# Mutating a minibinder against the blue-light-activated protein

The target was the blue-light-activated protein from Methylobacterium gregans.

Target sequence: MNAHLPAPSPVVLVVEDESLVRMVAVDILEDEGFTILEAANADEAWAILEGRADIGVLFTDVNMPGMMDGLALATLVAERWPHIRLVITSGRRGFGNSEMPDNGQFVQKPYRQIDLMSAIAHAA

Starting binder sequence: SRRRFRRRLIEEVERYLEEVERDDGEAAELVRGFKRALELLEQADEDDLHQVVAYVVRLRRAYKAELEARRRQ

Here is the predicted structure of the unmutated complex.
Amino acid sequence: MNAHLPAPSPVVLVVEDESLVRMVAVDILEDEGFTILEAANADEAWAILEGRADIGVLFTDVNMPGMMDGLALATLVAERWPHIRLVITSGRRGFGNSEMPDNGQFVQKPYRQIDLMSAIAHAA
Amino acid sequence: SRRRFRRRLIEEVERYLEEVERDDGEAAELVRGFKRALELLEQADEDDLHQVVAYVVRLRRAYKAELEARRRQ
Repeated sequence: MNAHLPAPSPVVLVVEDESLVRMVAVDILEDEGFTILEAANADEAWAILEGRADIGVLFTDVNMPGMMDGLALATLVAERWPHIRLVITSGRRGFGNSEMPDNGQFVQKPYRQIDLMSAIAHAA
Repeated sequence: SRRRFRRRLIEEVERYLEEVERDDGEAAELVRGFKRALELLEQADEDDLHQVVAYVVRLRRAYKAELEARRRQ
């Protein structure tokens, strides 16, 4: 009955340069009912973000080649679109939430489906 | 279990294998690894597919490192 339009499933932008890893993330998220947009790097992700108003979650790997990595991308997104929930993943041990935007969630690789879904549910 | 997802994984790993095979056999261990990965993808339960992907990613990183090393010779 709440008229303030909670979206039933947000649109998730998945940013990952390794195609196989991206395919796994997309498979998990589609099975959970999300609508998925894909980007292979930060530049593609930024172009998608500027062209869409309905993206509610950014899911990005930290380690991406190029001028901007996933943490830098997430930081800029948090500044420009503070309503977008941020989920950041890394295989590096020792990476923690101290470098994250306030509303970001970190998922340590390797992650299971439950870990990914918990991070998305708790991102605020 | 989406048969489409498994099929797409197999296709991508086949492309990696073809790339390595064209590389004149100097990466024979990697060729065996990619072939093993294809066997696993065909037979694995859905829950095991993500582990096979992790293995393939390590193989692919090893191959890229080998190519980089050769360009410096």

All structures and outcomes here were predicted by computation, and none was checked by experiment.

## Round 1: R3D+Q51A

The double mutation R3D+Q51A was favored by the calculation over the starting binder and became the working design. Neither binder position, 3 in helix 1 or 51 in helix 3, made a lasting contact with the target before or after the change. Elsewhere, binder Glu12 came to rest against target Met23, while binder Tyr16 lost its hydrogen bond to target Glu18. These shifts did not clearly explain the gain, and neither mutation was tested alone.

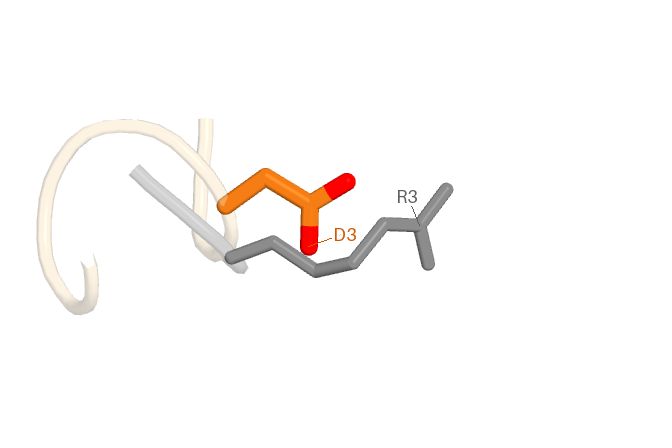
R3D, with the old side chain in gray and the new one in orange; target residues, blue in the close-ups, were too distant to be drawn here. These views use one predicted model apiece and draw its polar contacts as dashes; the discussion ignores those that don't recur across predictions.

## Round 2: F5Y

The calculation disfavored F5Y, and it was dropped. Binder Phe5, in helix 1, had lain across target Met23, Val24 and Asp27. Tyrosine kept Met23 and Asp27 but lost Val24, and a new salt bridge from binder Arg60 to target Glu18 did not make up the difference. A hydroxyl is costly to bury without a partner, so it may have drawn the ring away from the nonpolar valine.

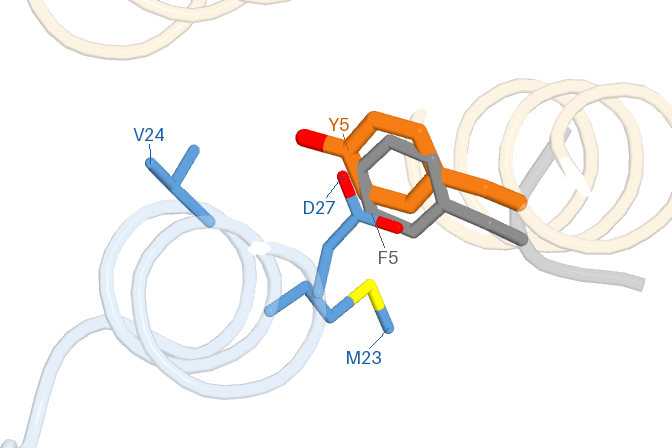
F5Y beside target Met23, Val24 and Asp27.

## Round 3: F5K+V53Y

F5K+V53Y was strongly disfavored. Binder Phe5 and Val53, the latter in helix 3, had together covered target Leu20, Met23, Val24 and Asp27, but the mutant could not be placed reliably on the target. Lysine brought a charge to a largely hydrophobic patch, and tyrosine needed much more room than valine. Either could have been responsible.

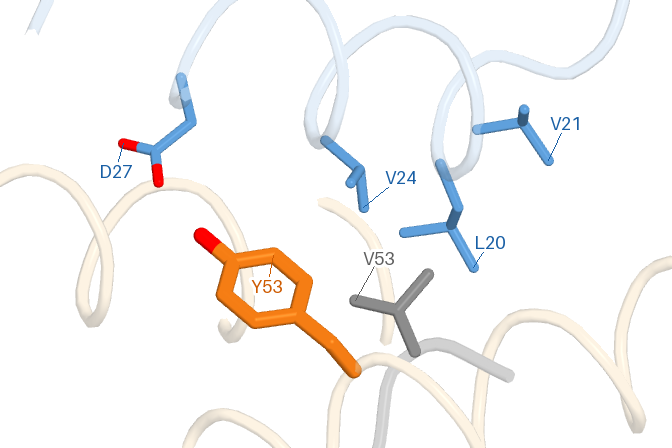
V53Y with target Leu20, Val21, Val24 and Asp27.

## Round 4: L49F

L49F, in helix 3, was disfavored relative to the working design. Binder Leu49 had no persistent contact with the target, yet with phenylalanine there the binding arrangement became uncertain. The contacts offered no explanation, although a bulkier ring might have disturbed the fit between the binder's own helices.

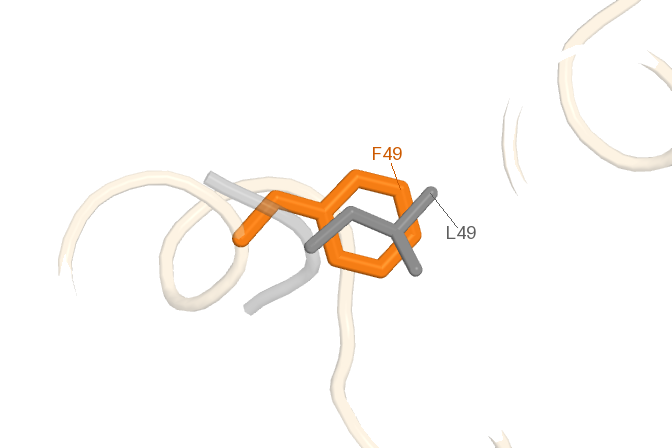
L49F, with no target residue near enough to be shown.

## Round 5: H50M

H50M was disfavored by the calculation, so the working design kept its histidine. Binder His50, in helix 3, had touched target Val24 and Ile28. Methionine kept Val24, left Ile28 and reached target Val21, Pro110 and Tyr111. Binder Val53 also gained target Val21, while binder Val57 and Arg60 engaged target Glu18, the arginine through a salt bridge. Broader contact thus did not ensure a better prediction, and the source of the penalty was unclear.

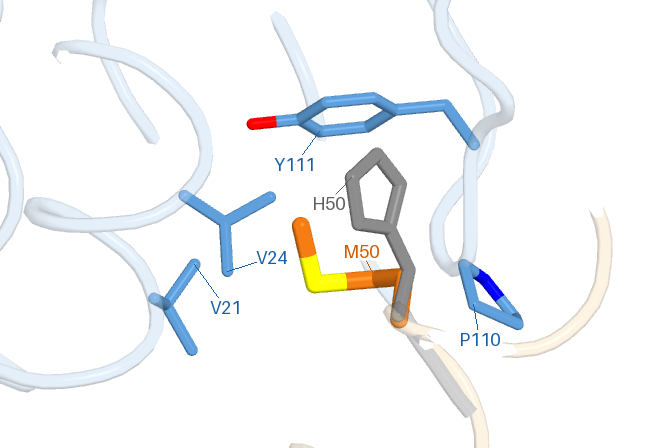
H50M among target Val21, Val24, Pro110 and Tyr111, with the old binder superimposed on the new pose.

## Round 6: L9I+E12D

The calculation heavily disfavored L9I+E12D. In helix 1, binder Leu9 had touched target Met23, and binder Glu12 had hydrogen-bonded to target Ser19 while lying against Leu20 and Met23. The mutant yielded no trustworthy model of the complex. Both substitutions looked conservative, but isoleucine branches close to the backbone, and aspartate is shorter than glutamate and less suited to a helix. Altered shape or reach may have mattered, though the two mutations could not be judged separately.

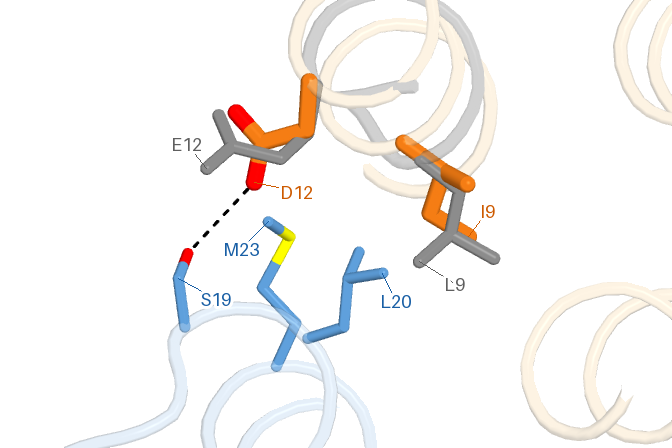
L9I+E12D facing target Ser19, Leu20 and Met23.

## Round 7: R8H+E12M

R8H+E12M was disfavored by a wide margin. Binder Arg8 and Glu12, a turn apart in helix 1, had both leaned on target Met23, and without them the binder's position was poorly defined. Methionine could not be expected to reproduce the glutamate's hydrogen bond to target Ser19, but this round alone did not show which mutation did the harm.

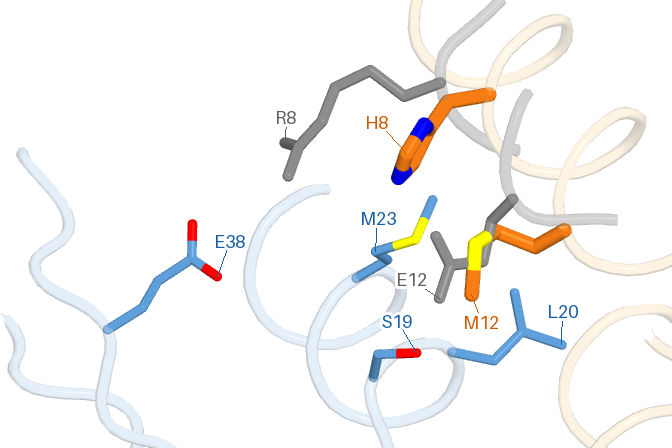
R8H+E12M near target Ser19, Leu20, Met23 and Glu38.

## Round 8: R8H

On its own, R8H was also strongly disfavored. Binder Arg8 had lain against target Met23, and the histidine variant again could not be positioned with confidence. Arginine's long, flexible stem can cover a methionine while its charged tip stays in water, which a short ring probably could not imitate. R8H was therefore enough to cause a loss like that of round 7, leaving the effect of E12M unknown.

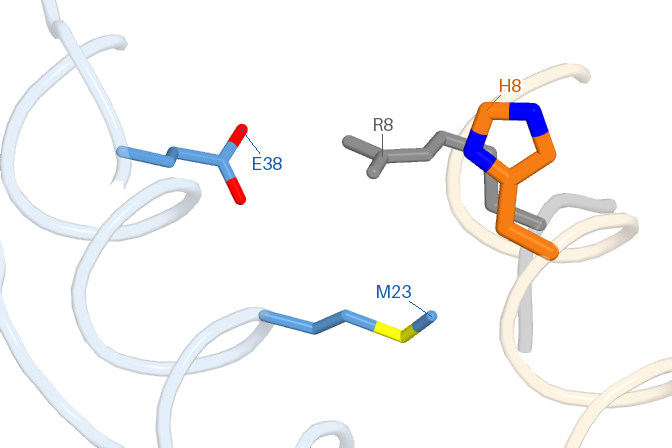
R8H with target Met23 and Glu38.

## Round 9: F5L+E46D

The calculation favored F5L+E46D, and both mutations joined the working design. Binder Leu5 met target Met23, Val24 and Asp27 just as phenylalanine had, while position 46 in helix 3 made no regular target contact as either acid.

The differences lay around them. Binder Arg2 gained contact with target Ile28 and a hydrogen bond to target Gln113, and binder Leu9 reached target Leu20. In exchange, binder Glu12 lost its hydrogen bond to target Ser19, and binder His50 and Val53 parted from target Ile28 and Val24, respectively. The smaller leucine may have let helix 1 settle differently, but a contribution from E46D could not be excluded.

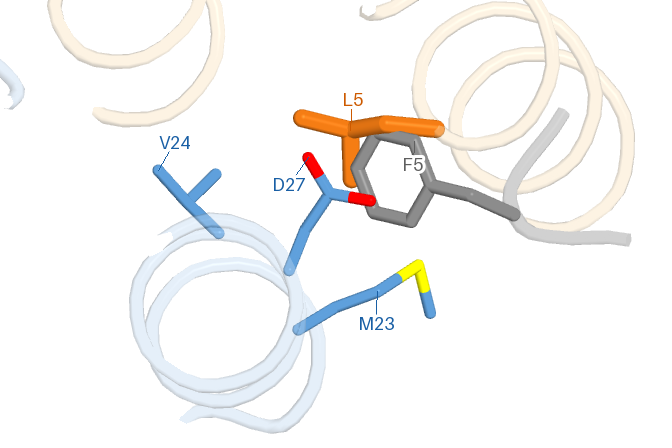
F5L against target Met23, Val24 and Asp27.

## Round 10: V53S

V53S was disfavored and was not kept. In the working design, binder Val53 now touched target Leu20 and Val21, whereas serine reached only Leu20. A salt bridge between binder Asp48 and target Arg112 also disappeared. A small polar side chain probably gave these hydrophobic target residues poorer cover than valine's methyl groups had.

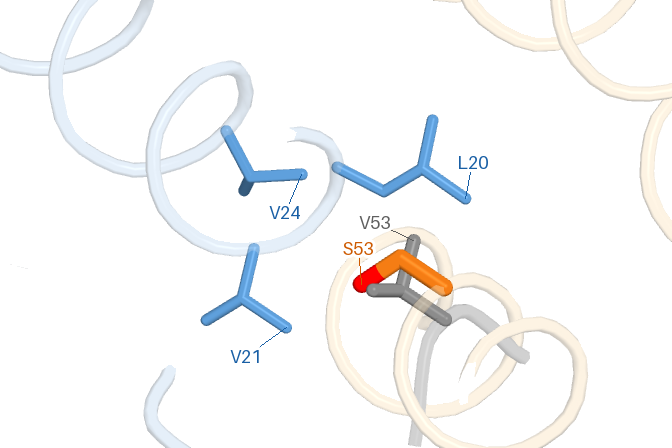
V53S beside target Leu20, Val21 and Val24.

## Round 11: R2P+E12L

R2P+E12L was sharply disfavored by the calculation. From the binder's N-terminal loop, Arg2 had formed salt bridges with target Asp27 and Asp31, touched Ile28 and hydrogen-bonded to Gln113. Binder Glu12 had rested on target Leu20. No dependable binding geometry emerged for the mutant. Proline has neither the charge nor the hydrogen-bond donors of arginine, which made it a plausible cause, although E12L may have contributed.

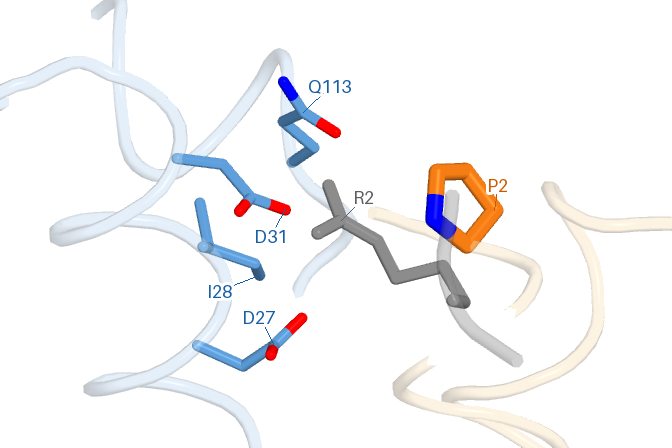
R2P with target Asp27, Ile28, Asp31 and Gln113.

## Round 12: L5M+Y16M

The helix 1 pair L5M+Y16M was strongly disfavored. Binder Met5 retained leucine's contacts with target Met23, Val24 and Asp27. Binder Tyr16, however, had been hydrogen-bonded to target Ser19 and seated against Leu20, and its replacement only grazed Leu20. Binder Asp48 lost its salt bridge to target Arg112, while binder Val53 and Arg60 picked up target Val24 and Leu20, respectively. The contacts pointed toward the missing tyrosine, without isolating it as the cause.

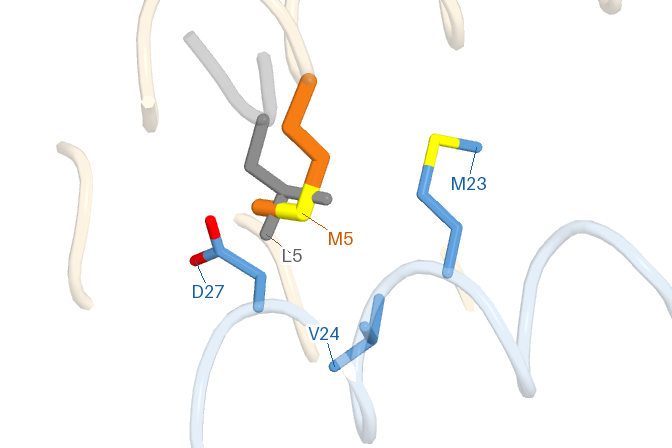
L5M alongside target Met23, Val24 and Asp27.

## Round 13: R58D

The calculation was essentially indifferent to R58D, and the working design kept its arginine. Neither side chain at this helix 3 position held a contact with the target. Target Arg112 traded binder Asp47 and Asp48 for binder His50, which in turn left target Val24. The charge reversal was probably tolerated because it lay outside the interface.

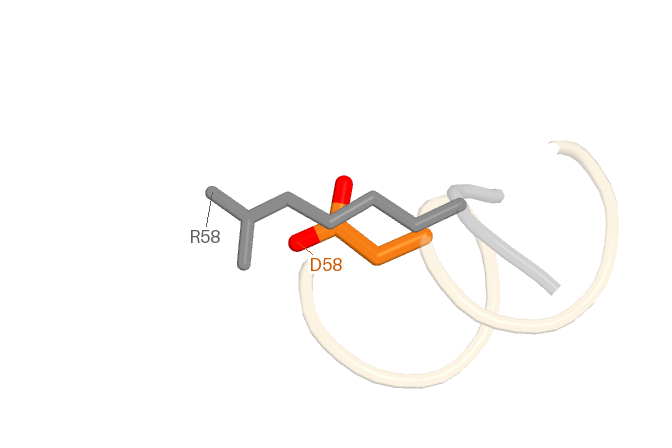
R58D, with no target residue within drawing distance.

## Round 14: A54L

A54L was strongly favored by the calculation and was carried forward. Binder Ala54, in helix 3, had made no sustained contact, whereas leucine reached Lys109 and Pro110 in a target loop. Neighboring binder Val53 also regained target Val24. A proline ring and a lysine's hydrocarbon stem both offer nonpolar surface, and the gain most likely came from covering an area that alanine was too short to reach.

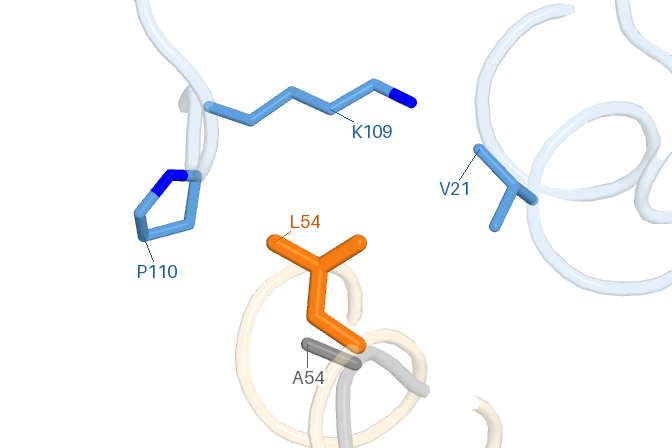
A54L with target Val21, Lys109 and Pro110.

## Round 15: V53A+R61H

The calculation greatly disfavored V53A+R61H. Binder Val53 had spanned target Leu20, Val21 and Val24, but alanine kept only Leu20. Farther along helix 3, the salt bridge from binder Arg61 to target Glu18 gave way to a hydrogen bond from histidine.

The binder also shifted on the target. Its Arg4 and Arg8 formed salt bridges with target Glu30 and Glu38, respectively, and its Glu12 hydrogen-bonded to target Ser19. Meanwhile, binder Arg2 lost target Ile28 and Gln113, and binder Leu5 lost target Val24. The new polar contacts apparently could not replace what was lost. This agreed with the cost of shrinking Val53 in round 10, though R61H may have shared the blame.

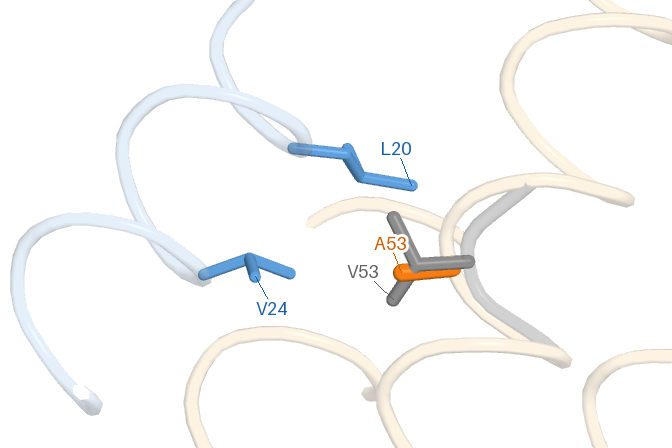
V53A near target Leu20 and Val24, with the old binder overlaid on the new pose.

## Round 16: H50M

H50M, tried again, was this time favored by the calculation and entered the working design. By now binder His50 lay against target Val24, Lys109, Pro110 and Tyr111 and hydrogen-bonded to the Tyr111 backbone. Methionine gave up that bond and Lys109 but added target Val21, while binder Val53 lost target Val24.

Binder Met50 touched the same target residues as in round 5, so its contacts alone did not explain the reversal. The binder had since acquired F5L, E46D and A54L. One possibility was that its Leu54, a helical turn away, combined with methionine to form a continuous nonpolar surface against target Pro110.

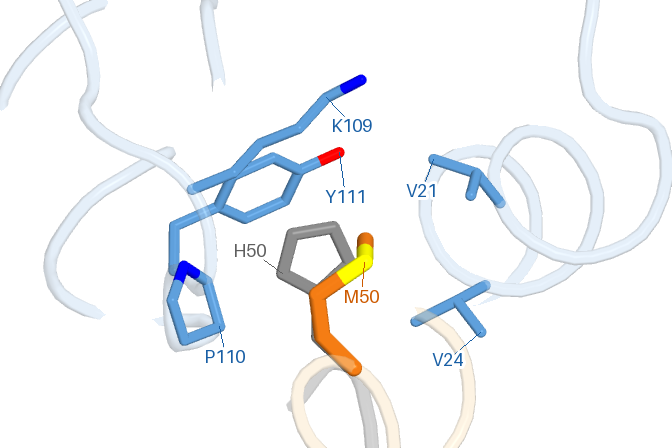
H50M among target Val21, Val24, Lys109, Pro110 and Tyr111.

## The final design

The best design carried R3D+F5L+E46D+H50M+Q51A+A54L. The calculation strongly favored it over the starting binder, and its interface was predicted with confidence.

Final binder sequence: SRDRLRRRLIEEVERYLEEVERDDGEAAELVRGFKRALELLEQADDDDLMAVVLYVVRLRRAYKAELEARRRQ

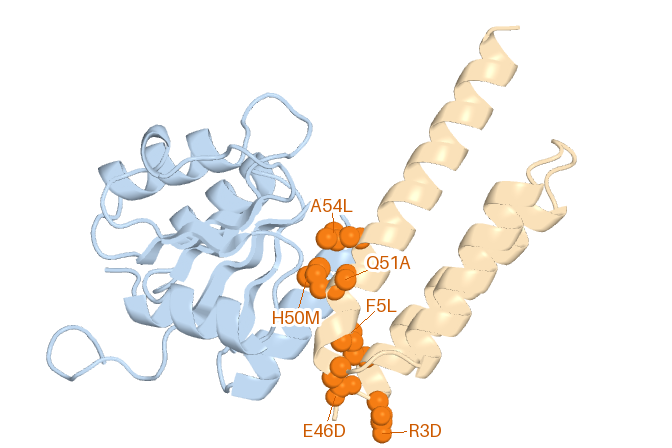
The final complex, with the target in pale blue, the binder in pale orange and the side chains that differ from the start as orange spheres.

## What the target wants from a binder

The predictions favored nonpolar cover for target Leu20, Val21, Met23 and Val24, supplied by binder Leu5, Leu9, Val53 and Val56. They also favored extending that cover to the target loop from Lys109 to Tyr111. Leucine at binder position 54 gave the clearest single gain, whereas methionine at 50 helped only in the later background, a reason to retest a mutation once its surroundings have changed.

Around this center, the favored designs kept long polar side chains. Binder Arg2 paired with target Asp27 and Asp31, binder Arg61 paired with target Glu18, and binder Arg8 lay over target Met23, while binder Glu12 and Tyr16 flanked target Leu20. Of these, only Arg8 was tested by a single mutation.

The predictions disfavored tyrosine at binder position 5, histidine at 8, phenylalanine at 49 and serine at 53. They also went against every pair that replaced binder Arg2, Glu12, Tyr16 or Val53, so those residues would be safest left in place.